A tryptophan sits in a surface loop of the target, nucleoside 2-deoxyribosyltransferase from leotiomyceta. The loop runs on through a phenylalanine into a helix that begins with a pair of prolines and carries several acidic side chains. Together with an acidic loop near the N terminus, these form the site facing an antibody Fv. Every structure and every binding outcome described here comes from computational prediction, not experiment.

Target sequence: MAQTKSQVIYAPSEDAPRGVKSVFLAGTTNKVDPSDWRETLSTSLSGLPVTIYNPYRPDWDSSWREDIDFPPYREQVEWELDKQDKADIVVIYFHPATQAPVSLLELGICARVPGKVIVVCPEGYWKRGNVQIVCKKYEVEMVDNVDALRDAIMKRLPVRS

Starting Fv: VH: QVKLVQSGAEVKKPGASVKVSCKASGYTFTEYIIAWVRQAPGQGLEWIGEIKPSTGKTNYAQKFQGRATMTADTSTSTVYMELSSLRSEDTAVYYCARRDQKTYAFDVWGQGTTVTVSS VL: DIQMTQSPSSLSASVGDRVTITCQASQDIRDYLNWYQQKPGKAPKLLIYYAKNLQSGVPSRFSGSGSGTDYTFTISSLQPEDIATYYCQQFYSLPMTFGGGTKVEIK

Folding the sequences together gives this model.
């Protein structure tokens, strides 16, 4: 476990986490961006003994029915909720080009657990003020970008202890 | 050699309960959902429900809601299905089958367990 | 619940014949349908998933087609070992449901 590289667990994998801490990568991306913030963050954490839960699925079908009785969709949402519950840290990145309704819901669920959530909500996100007020009320750490996000995660690791 | 091996045949009286086991081997037990499907004599296949072993989350067909209970024991890689308040109409072969979360198909089946409900 | 109506309930054909089985869903299931083979005394075996995709190790004489509410399973050249009952199964909506089955026999 010590000196091991990070572990990335993609949906819908049920692999056991091996890191000393686990981080769930919630939030949104924009298809037109040249790089994915999840991949950028994962690369920056690659030398640390963390488990990263990434909800990305290469087999995701955008035509899937988004209903509770549709097994592929329900099972993905259940995986995300289960891993968010189990993770030590939930990162929520609000991409400013997206409305991110599910990310807003996830903030409401996770913010009630002290110290669990780190939020990146850049200028331009349409509900940024609401996110800021929620984070202030529940003492959720907000950071400005992916580099600051990496630093915030590192502060929560027990590596030096 | 992925396998699902089920417990042996059961004979029960009406009103009793039956608990059938399904032991998995040859794959990572927690990576697949296990479903239960039954087949009455000379009849077709009927889905009872399913369980996700990693979380214990279940879904039952409404017909079986309140009568069927599925559990998983990850330490023994075994799923159980209990059916209560048995009637003669519950006489069937009960199959467990695994389902890949990516393909959503039942690609491996147990050998079946015959449950007979008679006075 | 989505009802799956399978036809015919049984058929007899000669070795080498093309066999066609149909399955009709009570609503659009958008290709979320599988086909299984069950030989007497045995558990079902997956042949086709997502309406049209052949499972690994399954002979190419088996195929699936269709869309919407109407799906078709075809054996292009019936072989003696294909004596079995065939079932469609939808996974578009819980509860998952099966067709009534089609028993295939050799003349």
């Amino acid at each position: 476990m010590a000196q091991t590289k990070s572990q990335v667990i993609y949906a819908p994998s049920e692999d056991a986490p091996r890191g000393v801490k686990s981080v769930f990568l919630a939030g949104t991306t924009n298809k037109v961006d040249p790089s994915d913030w999840r991949e950028t963050l994962s690369t920056s954490l690659s030398g640390l003994p963390v488990t990263i839960y990434n909800p990305y699925r290469p087999d995701w079908d955008s035509s899937w029915r988004e209903d509770i009785d549709f097994p592929p969709y329900r099972e993905q949402v259940e995986w995300e909720l289960d891993k968010q519950d189990k993770a030590d840290i939930v990162v929520i990145y609000f991409h400013p080009a997206t409305q991110a309704p599910v990310s807003l819901l996830e903030l409401g669920i996770c913010a009630r657990v002290p110290g669990k959530v780190i939020v990146v909500c850049p200028e331009g996100y349409w509900k940024r003020g609401n996110v800021q007020i929620v984070c202030k009320k529940y003492e959720v750490e907000m950071v400005d970008n992916v580099d600051a996000l990496r630093d915030a995660i590192m502060k929560r690791l027990p590596v030096r202890s | 050699q992925v396998k699902l091996v089920q417990s042996g045949a059961e004979v029960k009286k009406p009103g009793a309960s039956v608990k059938v086991s399904c032991k998995a081997s040859g794959y990572t037990f927690t990576e697949y959902i296990i479903a239960w499907v039954r087949q009455a004599p000379g009849q077709g296949l009927e889905w009872i429900g399913e369980i996700k072993p990693s979380t214990g989350k279940t879904n039952y067909a409404q017909k079986f809601q309140g009568r069927a209970t599925m559990t998983a024991d990850t330490s023994t890689s075994t799923v159980y299905m209990e059916l209560s308040s048995l009637r003669s109409e519950d006489t069937a072969v009960y199959y467990c089958a695994r389902r890949d979360q990516k393909t959503y198909a039942f690609d491996v089946w147990g050998q079946g367990t015959t449950v007979t409900v008679s006075s | 619940d989505i009802q799956m109506t399978q036809s015919p309930s049984s058929l007899s054909a000669s070795v080498g014949d093309r066999v066609t089985i149909t399955c009709q869903a009570s609503q659009d299931i958008r290709d979320y349908l599988n086909w299984y083979q069950q030989k007497p005394g045995k558990a079902p075996k997956l042949l086709i998933y997502y309406a049209k995709n052949l499972q690994s190790g399954v002979p190419s004489r088996f195929s699936g087609s269709g869309s919407g509410t109407d799906y078709t399973f075809t054996i292009s050249s019936l072989q003696p070992e294909d004596i079995a009952t065939y079932y469609c199964q939808q996974f578009y909506s819980l509860p998952m449901t099966f067709g009534g089955g089609t028993k295939v026999e050799i003349k």

Numbering is sequential along each chain, not an antibody scheme. Binder residues are marked VH or VL, and unmarked residues belong to the target. In the starting model, VL meets the stretch from Ser63 to Pro71, while VH spans Glu14 and the helix from Pro71 to Glu78. Each variant is compared with the parent sequence, meaning the best design so far.

## Variant 1: VL position 94

VL L94G, in CDR-L3, is disfavored by the calculation. VL Leu94 rests against Pro71 and makes a backbone-to-backbone hydrogen bond with Asp69, whereas the variant cannot be placed reliably on the target. Glycine could still make that bond, so the likely costs are lost nonpolar contact and a looser loop. Leucine stays.

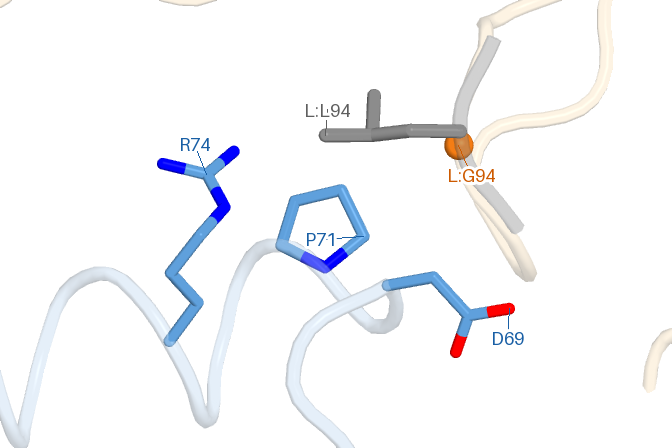
VL L94G near Asp69, Pro71 and Arg74, with the old side chain gray, the new one orange and target residues blue. Each close-up shows one of several predicted models, with close polar atoms joined by dashes; only those that persist from model to model count as bonds in the text.

## Variant 2: VH position 102

VH K102N, in CDR-H3, is expected to hurt greatly and is dropped. The lysine only grazes Pro12, yet with asparagine no dependable arrangement of the complex emerges. Losing positive charge near an acidic site may matter, but the contacts do not explain so large an effect.

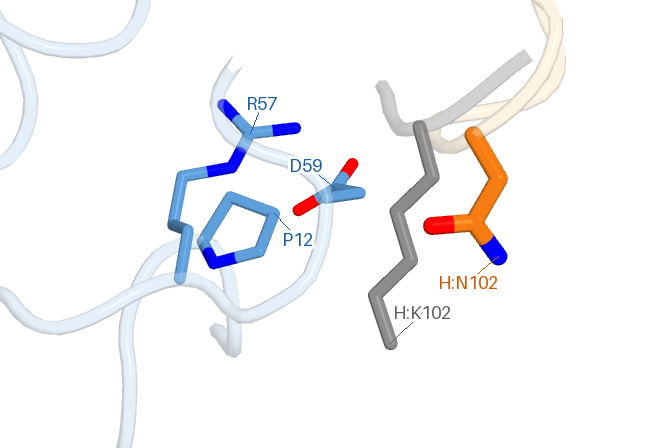
VH K102N laid onto the parent's pose, with Pro12, Arg57 and Asp59.

## Variant 3: VH position 101

The calculation is indifferent to VH Q101R. In CDR-H3, glutamine lightly touches Pro12, Arg57 and Glu75, and arginine is just as peripheral, brushing Pro12, Ser13 and Arg57. VH Glu31 gains hydrogen bonds to the backbone of Glu14 and Asp15, without net benefit. The parent sequence stands.

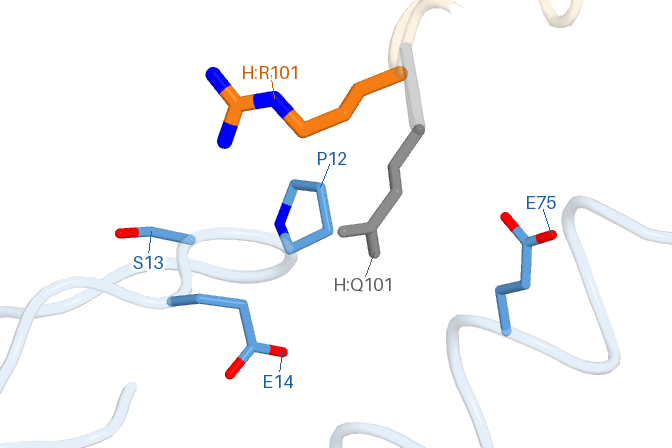
VH Q101R with Pro12, Ser13, Glu14 and Glu75.

## Variant 4: VH positions 31, 55 and 57

Together, VH E31Q, T55M and K57T are predicted to stabilize the complex. In CDR-H1, VH Glu31 holds a negative charge close to Asp15. Glutamine, similar in shape but neutral, hydrogen bonds to Asp15 and the Glu14 backbone and lies against Glu14.

In CDR-H2, VH Thr55 hardly reaches Asp82, while the longer methionine lies along Glu78 and Asp82. VH Thr57 gives up the lysine's salt bridge to Glu78, and VL Arg30 loses its bond to the Ser63 backbone. Relieved repulsion and added packing plausibly outweigh these losses, though no replacement can be credited alone. All three enter the parent sequence.

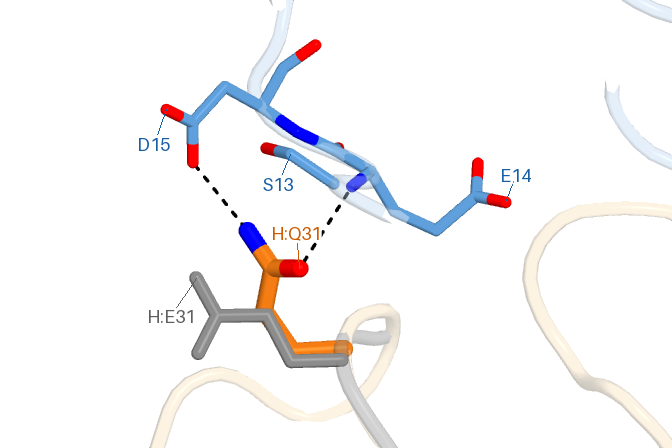
VH E31Q beside Ser13, Glu14 and Asp15.

## Variant 5: VH position 59

VH N59F, in CDR-H2, is expected to make little difference. Asparagine hydrogen bonds to Arg74, whereas phenylalanine only skims Ile68, Asp69 and Arg74. Either the bond contributes little or the ring's light contacts compensate. Asparagine is retained.

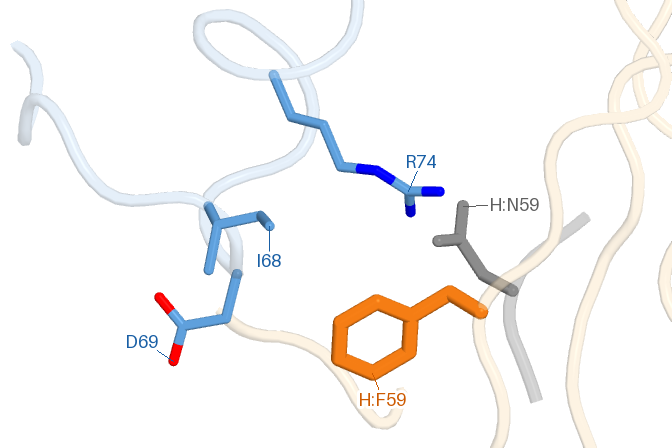
VH N59F with Ile68, Asp69 and Arg74.

## Variant 6: VH positions 54, 59 and 104

The combination of VH S54R, N59E and Y104I is strongly disfavored by the calculation. In the parent sequence, VH Ser54 sits against Glu14, VH Asn59 bonds to Arg74, and VH Tyr104 of CDR-H3 covers Pro71 and Pro72. The variant's placement is too uncertain to read new contacts. Aromatic rings stack well on proline, so losing the tyrosine is one suspect, and crowding by arginine is another. None is kept.

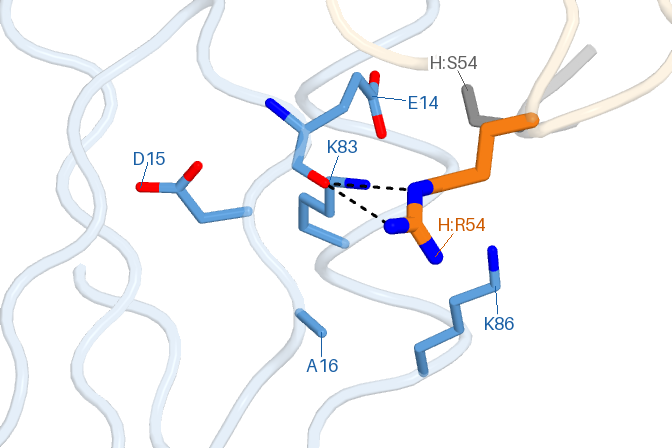
VH S54R with Glu14, Asp15, Lys83 and Lys86.

## Variant 7: VH position 33

VH I33Y, in CDR-H1, is expected to help. Both side chains press against Glu75, so the difference appears in their neighbors. VH Lys52 gains a salt bridge to Glu75, VH Tyr104 gains a hydrogen bond to it, and the like charge of VH Glu50 is no longer close to it. VH Asn59 also settles against Arg74. The tyrosine seems to organize a better environment for the Glu75 carboxylate, and it joins the parent sequence.

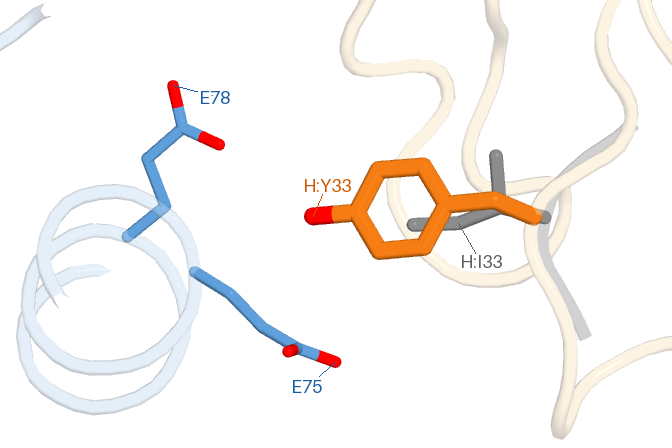
VH I33Y beside Glu75 and Glu78.

## Variant 8: VH positions 33, 54 and 99

VH Y33W, S54R and R99S are predicted to destabilize the complex severely. They alter the ring against Glu75, replace a serine now hydrogen bonded to Glu14, and remove the salt bridge from VH Arg99 to Glu75. No trustworthy pose results, and the blame cannot be divided. The parent sequence is unchanged.

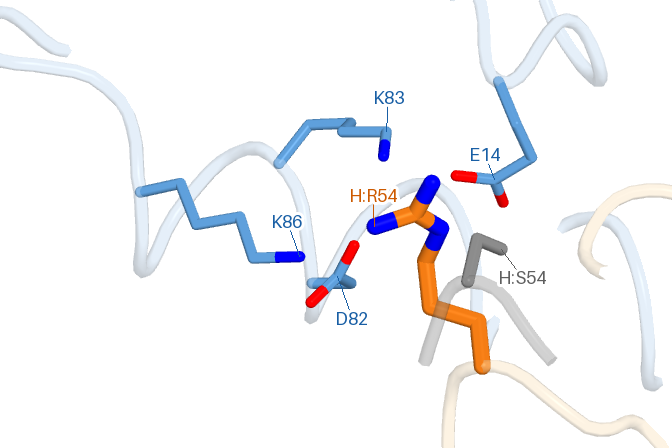
VH S54R with Glu14, Asp82, Lys83 and Lys86.

## Variant 9: VH position 99

On its own, VH R99N is heavily disfavored by the calculation. This CDR-H3 arginine pairs with Glu75, and with the shorter, neutral asparagine the Fv finds no convincing position. A long, positive side chain appears important here, which could also account for variant 8. Arginine stays.

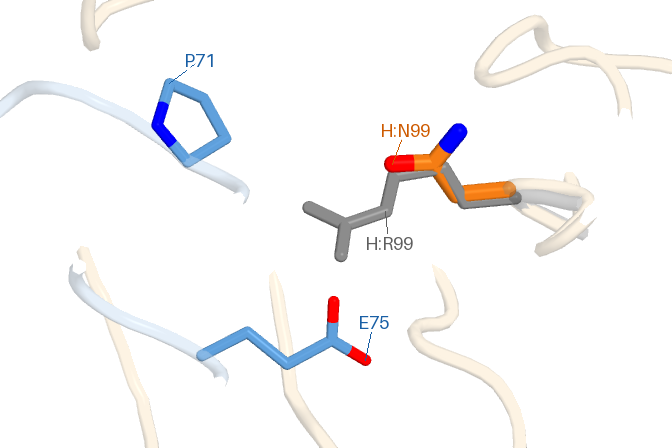
VH R99N laid onto the parent's pose, with Pro71 and Glu75.

## Variant 10: VH position 54, VL positions 93 and 96

VH S54E with VL S93A and M96A is expected to hurt badly. Beforehand, VH Ser54 bonds to Glu14, VL Ser93 bonds to Asp69, and VL Met96 just reaches Pro71. Afterward, the model is too uncertain to assign contacts. A glutamate beside Glu14 would invite repulsion, but this variant does not isolate that effect. All three are discarded.

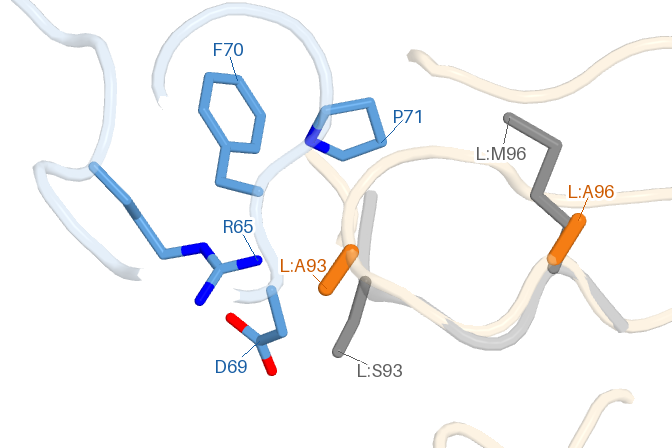
VL S93A and M96A laid onto the parent's pose, with Arg65, Asp69, Phe70 and Pro71.

## Variant 11: VL positions 91, 93 and 94

VL F91L, S93I and L94V, all in CDR-L3, are sharply disfavored by the calculation. The local changes look mild. VL Leu91 grazes Pro71 as phenylalanine does, VL Ile93 trades the Asp69 hydrogen bond for packing against Arg65 and Asp69, and VL Val94 keeps its backbone bond and Pro71 contact but no longer leans on Asp69.

Elsewhere, VL Tyr92 loses its hydrogen bonding to Arg65, including through its backbone. Glu75 loses VH Lys52 and again lies near VH Glu50. These wider shifts may explain the penalty, despite new packing at Pro12 and Pro72. The parent sequence stands.

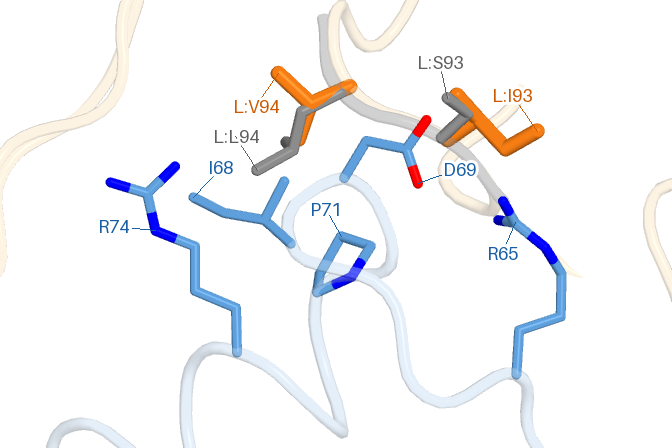
VL L94V and S93I with Arg65, Asp69, Pro71 and Arg74.

## Variant 12: VL positions 32, 91 and 93

With VL Y32P, F91E and S93Y, the complex is predicted to be greatly destabilized. In the parent sequence, VL Tyr32 of CDR-L1 bonds to the loop tryptophan, Trp64, and lies against Phe70, while VL Phe91 brushes Pro71 and VL Ser93 bonds to Asp69. The variant has no reliable pose and is dropped. Proline removes an aromatic ring and constrains the backbone, and glutamate brings charge toward a nonpolar patch, so either could contribute.

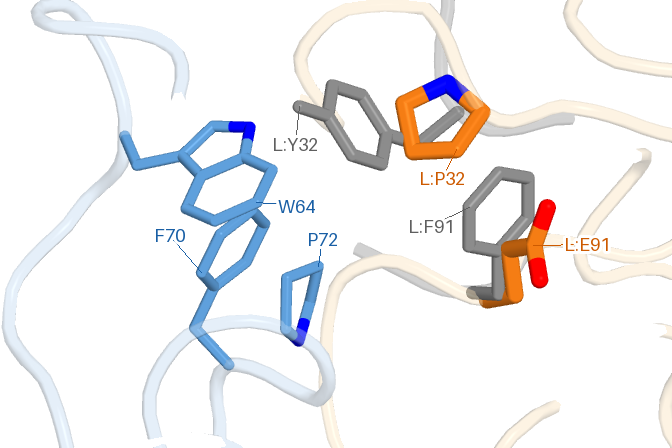
VL Y32P and F91E laid onto the parent's pose, with Trp64, Phe70 and Pro72.

## Variant 13: VH position 30, VL positions 91 and 94

VH T30H with VL F91H and L94D is expected to hurt. VH His30 turns a faint Glu14 contact into packing and a hydrogen bond to its backbone, and VL His91 stays marginal at Pro71. VL Asp94 keeps the Asp69 contacts and, like VH Glu50, gains a salt bridge to Arg74.

However, the leucine's contact with Pro71 disappears, as do the links from VH Lys52 to Glu75 and VH Asn59 to Arg74. Arg74 also lies near the like-charged VH Arg99. The new polar contacts apparently fail to cover these costs, and nothing is carried forward.

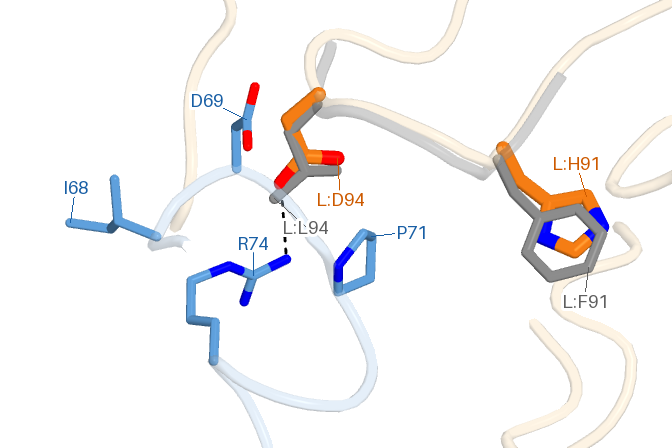
VL L94D and F91H with Ile68, Asp69, Pro71 and Arg74.

## Variant 14: VL position 94

VL L94I leaves predicted stability about the same. Isoleucine preserves the backbone bond to Asp69 and the packing against Asp69 and Pro71, consistent with this position wanting a nonpolar side chain of leucine's size. The bridge from VH Lys52 to Glu75 is lost without evident cost, so its loss alone probably does not explain variants 11 and 13. Leucine remains.

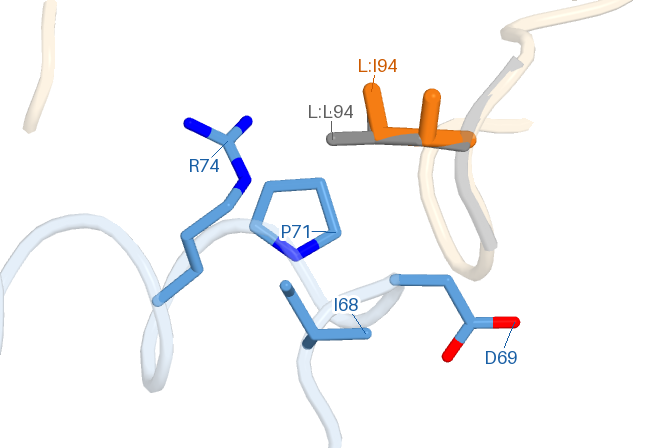
VL L94I with Ile68, Asp69, Pro71 and Arg74.

## Variant 15: VL position 93

VL S93F is favored by the calculation and enters the parent sequence. The serine's hydrogen bond to Asp69 gives way to a ring lying against Arg65. VL Tyr92 loses a hydrogen bond to Arg65 but keeps the one through its backbone. Arginine offers a broad surface to an aromatic ring, which may be worth more than polar bonds that compete with water. Isoleucine and tyrosine appear here only alongside other replacements, so their own effects are unknown.

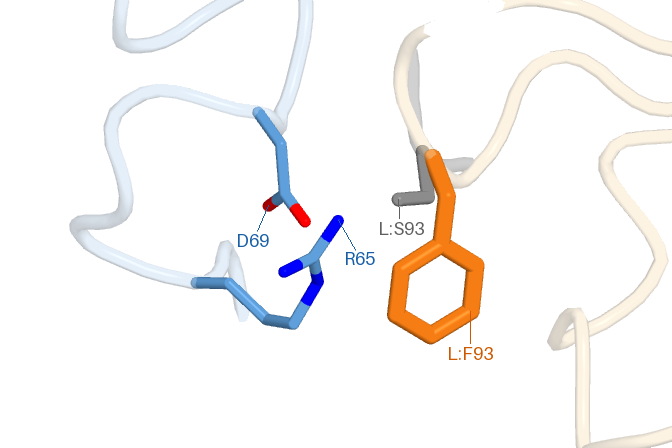
VL S93F beside Arg65 and Asp69.

## Variant 16: valine at VL position 32

VL Y32V is predicted to destabilize the complex markedly. Tyrosine engages Trp64 and Phe70, but the short valine makes no lasting target contact. VH Tyr104 also loses its Pro71 packing and Glu75 hydrogen bond, while Glu75 exchanges VH Lys52 for VH Arg99 and lies near VH Glu50. The VL tyrosine may therefore help position both chains, and it is retained.

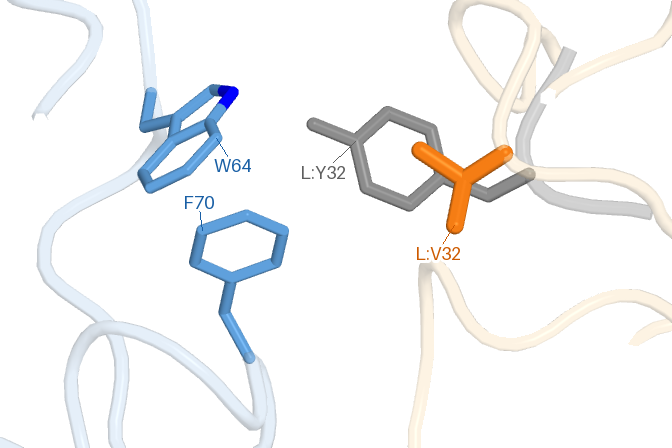
VL Y32V with Trp64 and Phe70.

## Variant 17: isoleucine at VL position 32

VL Y32I is expected to hurt substantially. Isoleucine does reach Trp64 and Phe70, but its side chain cannot hydrogen bond. VH Tyr104 suffers the same losses as with valine, and Glu75 again switches partners. Although VL Arg30 gains a bond to Ser63, nonpolar contact seems a poor substitute for tyrosine's ring and hydroxyl. The parent sequence stands.

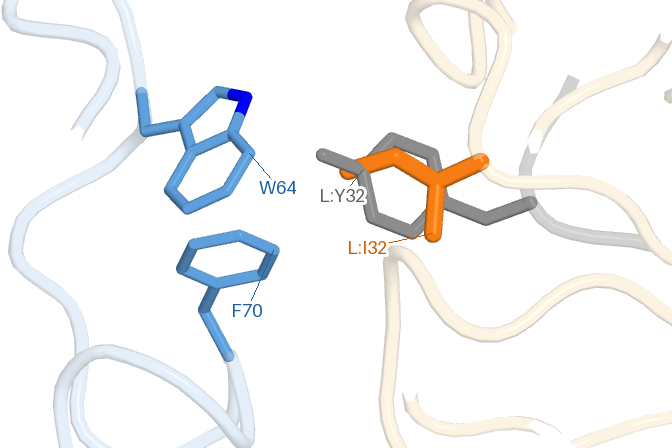
VL Y32I with Trp64 and Phe70.

## What the target wants

The best design is variant 15, which carries VH E31Q, I33Y, T55M and K57T with VL S93F. The calculation strongly favors it over the start and models its interface with confidence.

Final Fv: VH: QVKLVQSGAEVKKPGASVKVSCKASGYTFTQYYIAWVRQAPGQGLEWIGEIKPSMGTTNYAQKFQGRATMTADTSTSTVYMELSSLRSEDTAVYYCARRDQKTYAFDVWGQGTTVTVSS VL: DIQMTQSPSSLSASVGDRVTITCQASQDIRDYLNWYQQKPGKAPKLLIYYAKNLQSGVPSRFSGSGSGTDYTFTISSLQPEDIATYYCQQFYFLPMTFGGGTKVEIK

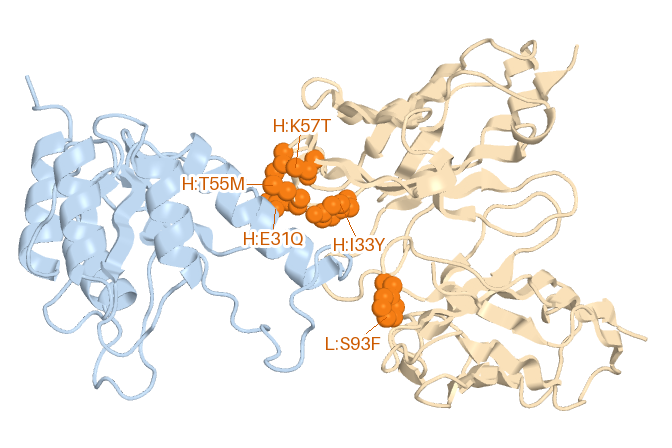
The whole final complex, with the target pale blue, the binder pale orange and side chains that differ from the start as orange spheres.

Along the stretch from Trp64 to Pro72, the predictions favor aromatic and nonpolar packing supported by hydrogen bonds. VL position 32 wants tyrosine against Trp64 and Phe70, VL Tyr92 and Phe93 cover Arg65, and VL position 94 takes leucine or isoleucine against Pro71. VH Tyr104 covers the prolines, though it is never tested alone.

On the acidic surface, they favor VH Tyr33 against Glu75, with positive charge and hydrogen bond donors nearby. VH Arg99 and Lys102 are worth keeping: neither is among the final model's main contacts, but asparagine at either position carries a large predicted penalty. VH Gln31, Met55 and Thr57 are favored as a set, and the small VH Ser54 suits Glu14, although its alternatives appear only in combinations.

The predictions argue against valine or isoleucine at VL position 32, glycine at VL position 94, removing the positive charges at VH positions 99 and 102, and, less certainly, placing acidic side chains beside Glu14 and Asp15.